The target is a TPR_REGION domain-containing protein from Digenea, possibly just one domain of it: RAAFYQNRAAAKENQRQYESAIEDCSLALSLTPHYLKALNRRAHLYEKLKKWDECLLDMTACCIFEKFKNADNIVFMDQVLKTIGQLKAQEERSKLLHELPSASFIRNYLR

The starting design is a 67-residue minibinder: MKKILAEMKKSSSDDKVKGFKKFLRMLEKQLKSQAKKVSGKSSKKIVKSLKEFFEKEILKLIKIFKS

The predicted pose of the binder on its target:
Amino acid sequence: RAAFYQNRAAAKENQRQYESAIEDCSLALSLTPHYLKALNRRAHLYEKLKKWDECLLDMTACCIFEKFKNADNIVFMDQVLKTIGQLKAQEERSKLLHELPSASFIRNYLR
Amino acid sequence: MKKILAEMKKSSSDDKVKGFKKFLRMLEKQLKSQAKKVSGKSSKKIVKSLKEFFEKEILKLIKIFKS
């Protein structure tokens, strides 16, 4: 039964129905919480929608269940971590630019 | 992070704890990388915000692996 929802999510992903595909992955995971195919698919669907927080949770779960033996997923998780860090830094930098621009903040970003 | 690892050890298998420990090491590396890119008072705010965000995500992961 969980495989049915994971397979339907794959079809919806091919049709670029990303939000609907995520719902089917979530149904599969509600039945089988450790379903690696569904976790992997949902992580990549969240990437397509630029929902990095949710993407990180799913990919990190994949890596832990795989005992960090899947190098492709480790690289992907590291990239998501980096992306989240860059986005959060940009958010804080934007606040500083509105309040009081910092020369050290700008210099550090330029390197 | 030591408190978080102790909590995981009480409620999870050794394999899940080892994987979670490796994830925490990668997270710490990324936090250090972000801190290196900024200096001064703005660096402290950015690192604090990232640490708080990731601590919340870690709690979500712990809930997943307790089941």

The binder's second and third helices lie against a mostly helical site. The target offers hydrophobic side chains there, including Leu56, Leu57, Ile64, Phe65, Phe68, Met77 and Leu81, alongside charged ones such as Asp53, Lys67, Lys88 and Glu92. All structures and outcomes here come from computation, and none is a measurement. Each trial is compared with the reference, the leading design at that point.

What happens with G19N and Q30F together? In the binder's second helix, Gly19 grazes target Ile64 and Phe68, while Gln30 hydrogen-bonds to target Asp78 and rests against Leu81 and Lys82. The pair is predicted to be deleterious. The variant cannot be placed reliably on the target, and neither substitution can be blamed alone.

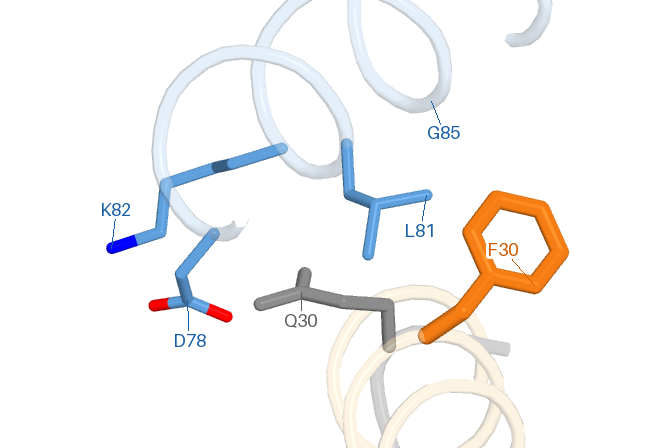
Q30F overlaid on the reference pose near target Asp78, Leu81, Lys82 and Gly85, with the old side chain gray, the new one orange and target residues blue. Dashes in these pictures mark polar contacts in a single prediction; some don't hold up in repeat predictions, and the text doesn't count them.

How does G19N fare alongside K16I and S42L? All three original residues sit at the edge of contact: Gly19 as before, Lys16 by target His34 and Ile64, and Ser42 by target Leu96. This variant is expected to be a stronger binder and becomes the reference. Asn19 meets target Ile64, Lys67 and Phe68, Leu42 lies against Glu92, Arg93 and Leu96, and Ile16 only brushes Ile64. Larger side chains at 19 and 42 probably fill vacant space, though the credit is shared.

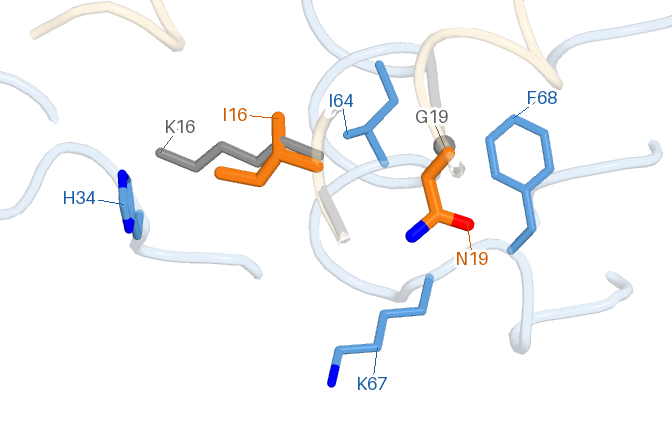
G19N and K16I with target His34, Ile64, Lys67 and Phe68.

What do F20Y and F23Y do? Binder Phe20 contacts target Ile64, and Phe23 sits against Thr60 and Met77. The variant scores far below the reference, with no dependable placement. Each tyrosine adds only a hydroxyl, but burying one without a hydrogen-bond partner is costly, which may be the trouble at either position.

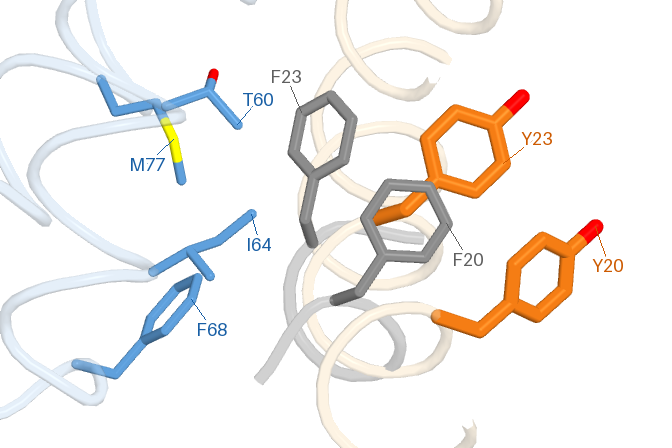
F23Y and F20Y overlaid on the reference pose, with target Thr60, Ile64, Phe68 and Met77.

What about L50R, in the third helix? Binder Leu50 lies over target Gly85 and Lys88. Arginine is predicted to bind much worse, and the arrangement of the complex becomes uncertain. A long, positive side chain probably fits poorly against the helix backbone and next to a lysine.

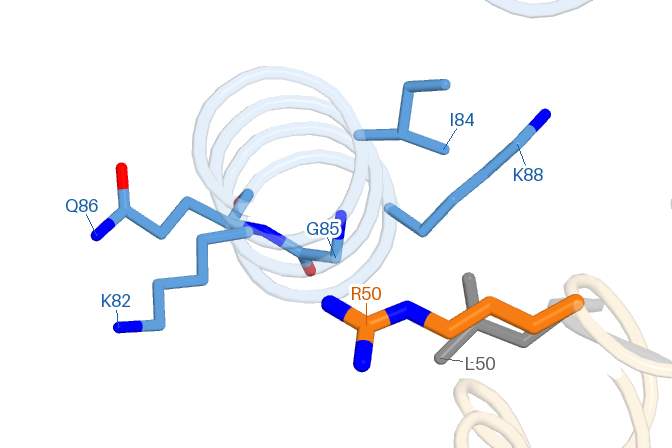
L50R overlaid on the reference pose, with target Lys82, Ile84, Gly85, Gln86 and Lys88.

How does E57L change things? Binder Glu57 sits close to another negative charge, target Asp53. The substitution is predicted to be beneficial and is carried forward. The new leucine nestles against target Leu56 and Leu57, and binder Leu61 gains target Ala61, although binder Met26 and Gln34 lose touch with Asp78 and Gly85. The likely gain is twofold: a repulsion disappears and hydrophobic contact takes its place.

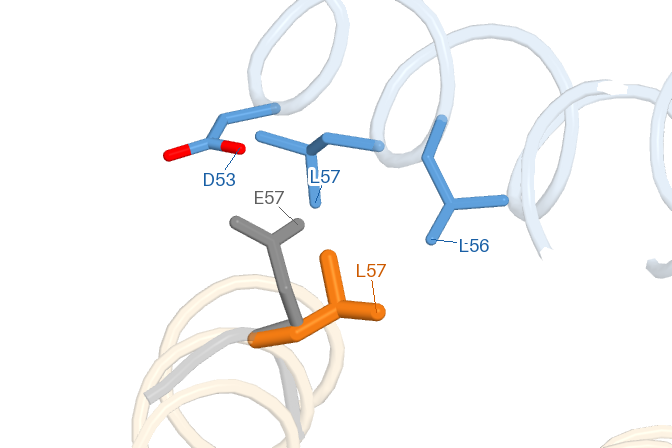
E57L with target Asp53, Leu56 and Leu57.

What comes of combining K22E, S43K and S67N? Binder Lys22 leans on target Phe68, Ser43 has no consistent partner, and Ser67 skims target Pro33. The combination is inferior by the score. Glu22 still meets Phe68, Lys43 stays clear and Asn67 reaches Pro33. Elsewhere, binder Gln34 regains Gly85, but Phe20 loses target Ile64 and Gln30 loses a hydrogen bond to the Leu81 backbone. Those losses may matter, but cannot be traced to one substitution.

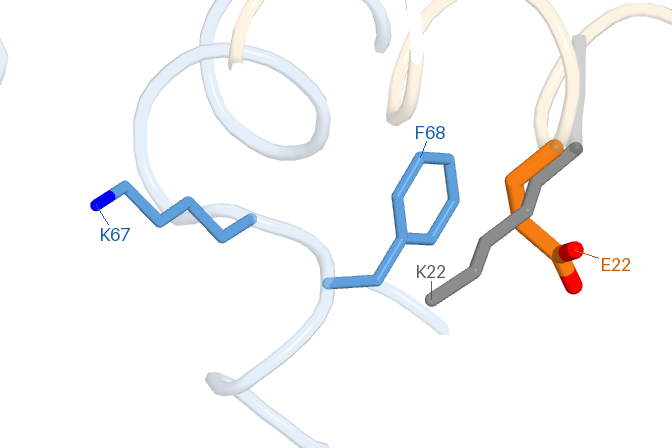
K22E with target Lys67 and Phe68.

Does the one-carbon trim of I46V matter? Binder Ile46 touches target Ala89 and Glu92. The change is predicted to be neutral, so the reference stands. Valine keeps both partners, suggesting that the extra carbon contributes little.

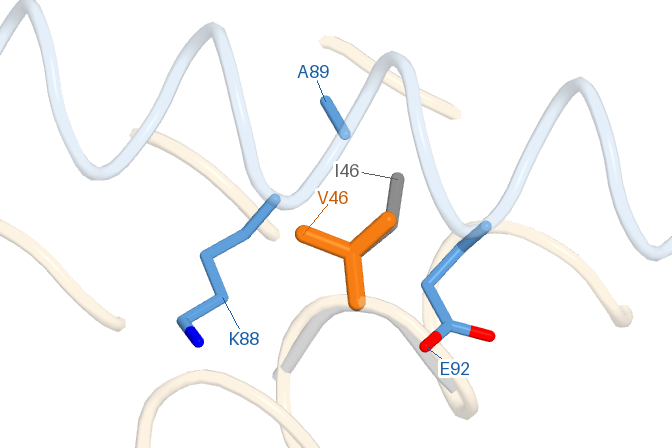
I46V with target Lys88, Ala89 and Glu92.

What does G40D do in the loop before the third helix? Binder Gly40 makes no lasting contact with the target. The variant is expected to be a much weaker binder. Asp40 finds no partner either, so the contacts do not explain the drop. Glycine can adopt backbone angles that other residues resist, and this loop may need them.

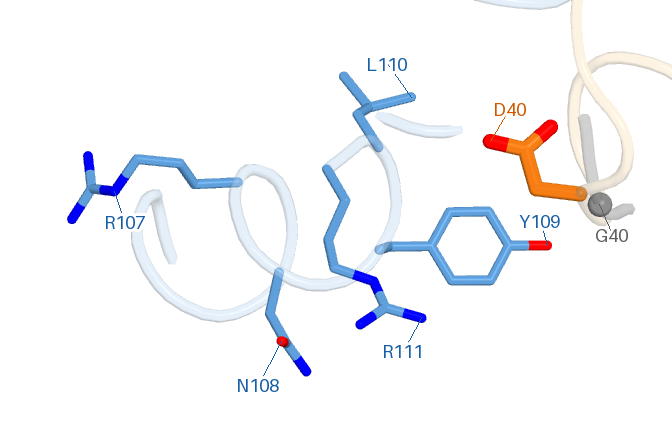
G40D with target residues Arg107 through Arg111.

Is G40Y, an uncharged aromatic at the same spot, any different? It too scores far below the reference. Tyr40 stays off the target, and the only contact gained is between binder Met26 and target Asp78. Negative charge therefore seems insufficient to explain this position's sensitivity.

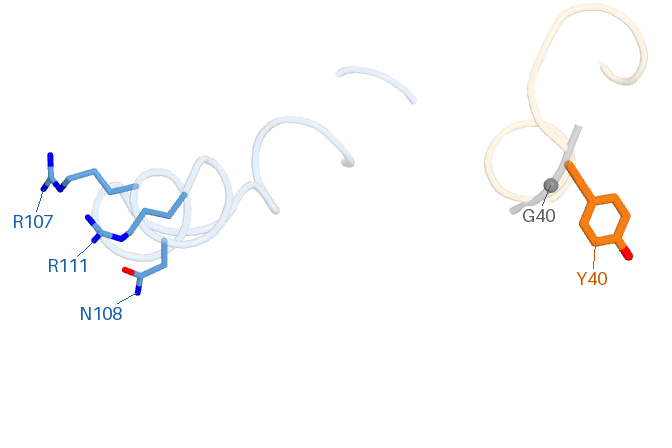
G40Y with target Arg107, Asn108 and Arg111.

How do V38Y, K44V and F53L work together? Binder Val38 and Lys44 have no regular partners, whereas Phe53 spans target Asp53, Leu56, Ile84 and Lys88. The score is about level, and the set is not kept. Tyr38 picks up target Ala89, Val44 remains free, and Leu53 retains only Asp53. A gain may offset a loss, so this does not show that Phe53 is dispensable.

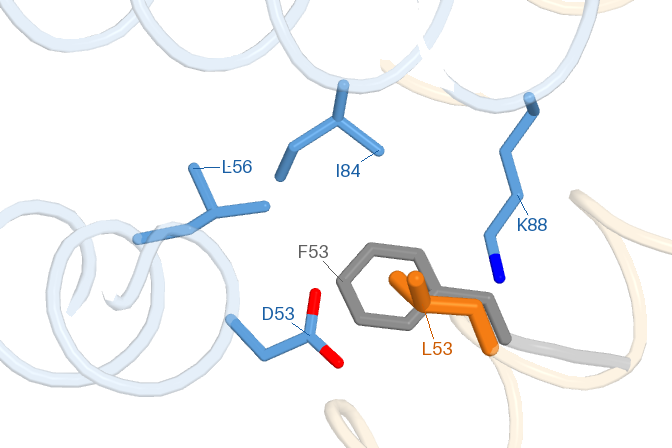
F53L with target Asp53, Leu56, Ile84 and Lys88.

What if K41D reverses a charge at the start of the third helix? Binder Lys41 touches target Arg111. Predicted binding is essentially unchanged. Asp41 forms no salt bridge with the arginine or any other persistent contact, and binder Leu50 loses target Lys88. The original contact at 41 appears to count for little.

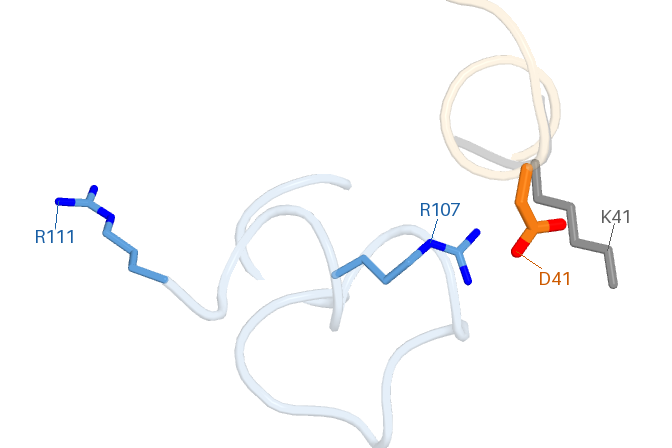
K41D with target Arg107 and Arg111.

What about G40N, a small, neutral replacement for the loop glycine? It is predicted to be strongly deleterious. Asn40 does not engage the target, and binder Met26 again picks up Asp78. With acidic, aromatic and amide side chains faring alike, the simplest inference is that the loop's geometry depends on glycine.

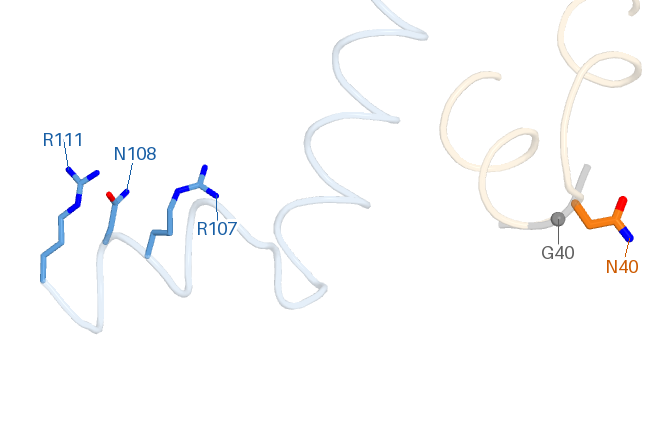
G40N with target Arg107, Asn108 and Arg111.

How does F65Y fare near the binder's C-terminus? Binder Phe65 sits against the target's Ala61, Ile64 and Phe65. Tyrosine is far inferior by the score, and the predicted binding position becomes unreliable. This nonpolar patch probably offers the hydroxyl neither room nor a partner.

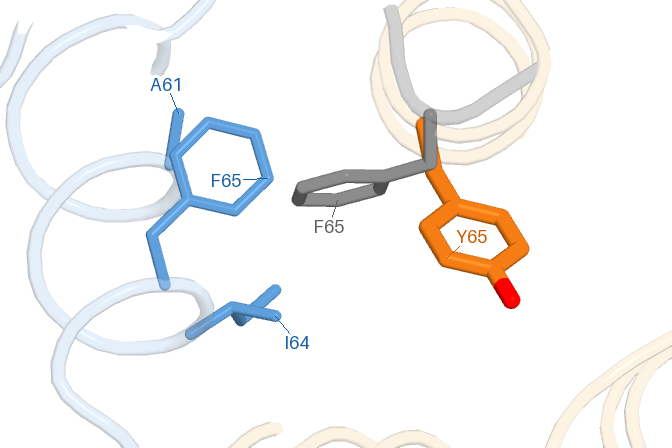
F65Y with target Ala61, Ile64 and Phe65.

What follows from F23N, S43Q and F54W? Binder Phe23 contacts target Thr60 and Met77, Phe54 contacts Leu81, and Ser43 is uninvolved. The variant is predicted to bind much worse and has no trustworthy placement. Asparagine may leave a polar gap at 23, or tryptophan may crowd position 54. Both variants that alter Phe23 fare badly, but neither isolates it.

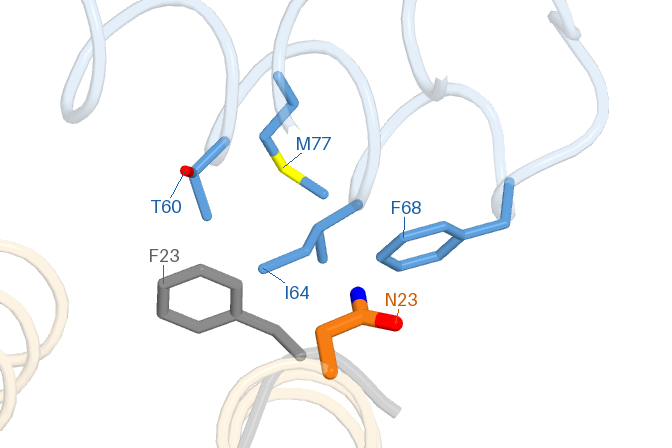
F23N overlaid on the reference pose, with target Thr60, Ile64, Phe68 and Met77.

Does K41S, which shortens the binder lysine beside target Arg111, make a difference? The variant scores about the same as the reference. Ser41 has no stable partner, and neighboring Leu42 loses target Leu96. Together with K41D, this suggests a tolerant position.

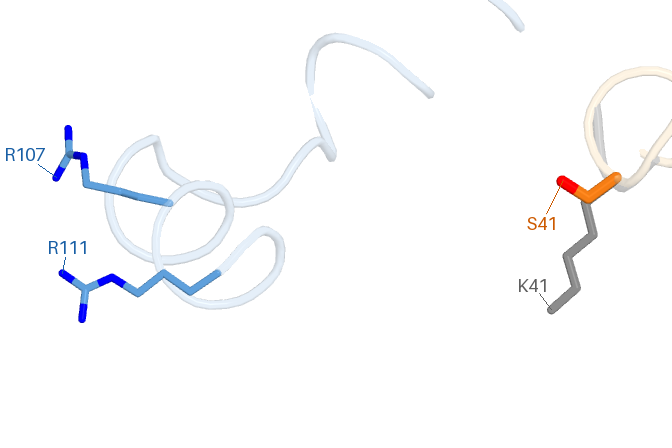
K41S with target Arg107 and Arg111.

What is the effect of S49D? Binder Ser49 lightly touches target Lys88 and Glu92. Aspartate is expected to make a weaker binder. It lands near target Glu91 and Glu92, the binder shifts, and Leu42 loses target Leu96. Repulsion is the likely cause, the reverse of what E57L appears to relieve.

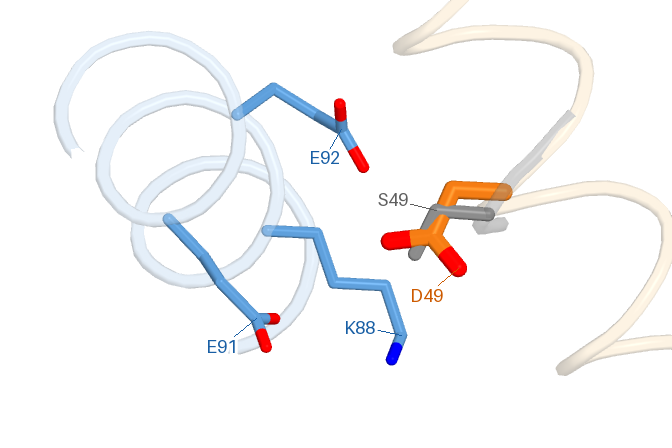
S49D with target Lys88, Glu91 and Glu92.

What does K44M offer? Binder Lys44 has no sustained contact with the target. The substitution is predicted to be neutral. Met44 is equally unengaged, and binder Phe20 loses target Ile64 without evident cost. Added hydrophobicity seems to bring nothing where it meets no target surface.

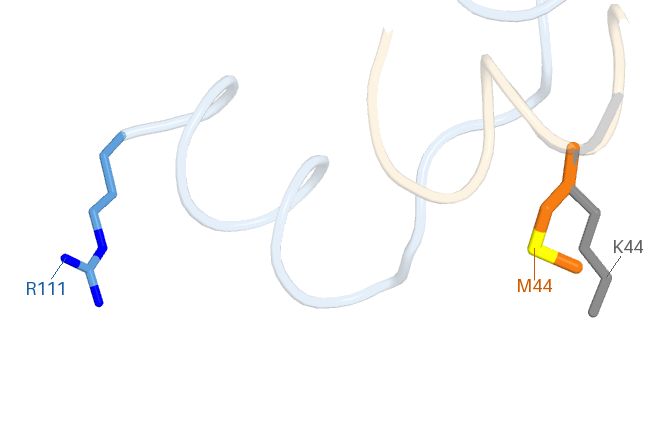
K44M with target Arg111.

How does M26I play out in the second helix? Binder Met26 lies against target Phe68 and Met77. Isoleucine is superior by the score and joins the reference. It keeps Phe68 but no longer steadily meets Met77, and binder Gln30 loses its hydrogen bond to the Leu81 backbone. The contacts do not explain the gain, though a less flexible side chain may cost less to hold in place.

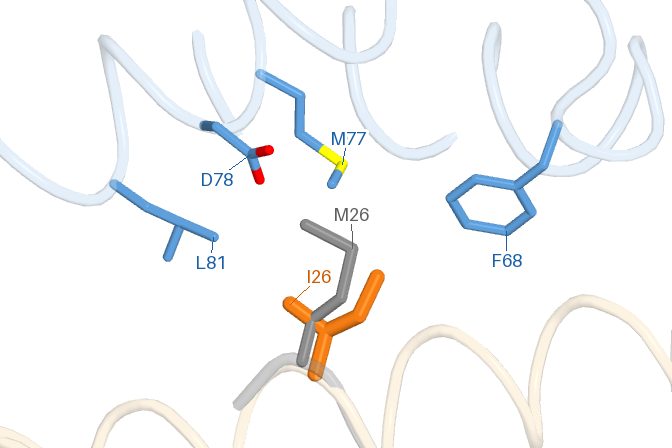
M26I with target Phe68, Met77, Asp78 and Leu81.

What happens when Q30F is paired with K45R? Binder Gln30 now only grazes target Leu81 and Lys82, while Lys45 touches Glu92 and forms a salt bridge with Glu99. The pair is predicted to bind better and is kept. Phe30 covers target Leu81, Lys82 and Gly85, and Arg45 bridges to both glutamates while resting on Leu96. Binder Ile16, Ile64 and Ser67 also gain contact with target Phe65, Ala61 and Pro33, respectively. Either substitution could drive the gain. Q30F may be more welcome than in the first trial because Gln30 no longer has a hydrogen bond to give up.

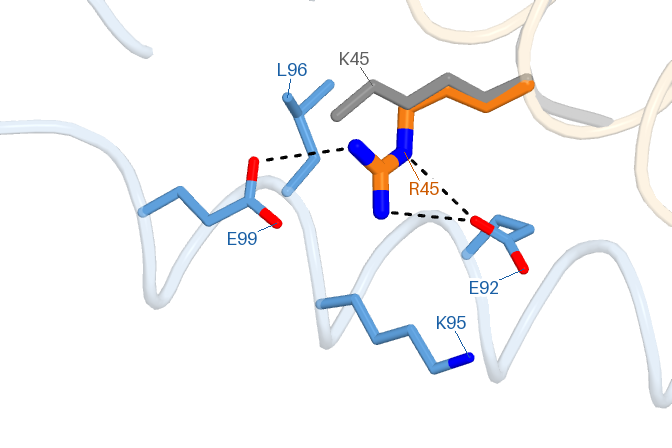
K45R with target Glu92, Lys95, Leu96 and Glu99.

That variant is the best design overall, carrying K16I, G19N, M26I, Q30F, S42L, K45R and E57L: MKKILAEMKKSSSDDIVKNFKKFLRILEKFLKSQAKKVSGKLSKRIVKSLKEFFEKLILKLIKIFKS

It scores far above the starting design, and its interface is modelled with confidence, with Ile26 now meeting target Met77 as well as Phe68.

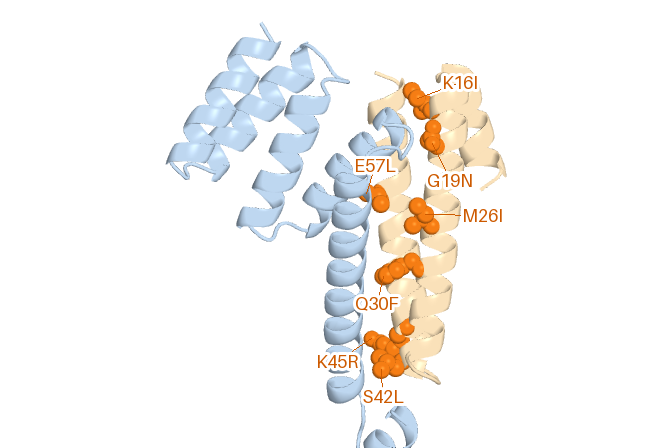
The whole final complex, with the target pale blue, the binder pale orange and the side chains that differ from the start as orange spheres.

What does this target want from a binder? The predictions favor a broad hydrophobic face. Binder Phe23, Ile26, Phe30 and Phe54 cover the surface formed by target Thr60, Phe68, Met77 and Leu81. Binder Leu50 and Phe53 lie by target Lys88, while the binder's Leu57, Leu61, Ile64 and Phe65 follow the target helix from Leu56 to Phe65. Single substitutions most clearly support leucine at 50 and 57, isoleucine at 26 and phenylalanine at 65. Either isoleucine or valine serves at 46.

Around that face, the favored design sets Asp15 against target Lys67, Asn19 by Ile64 and Phe68, Leu42 against Leu96, and Arg45 between Glu92 and Glu99, although none of these is tested alone. Binder positions 41 and 44 appear flexible in what they accept.

The predictions argue against acidic side chains at binder positions 49 and 57, which face target acids, against arginine at 50, and against a hydroxyl on the ring at 65 and possibly at 20 or 23. They also favor keeping glycine at 40, even though it makes no lasting contact with the target.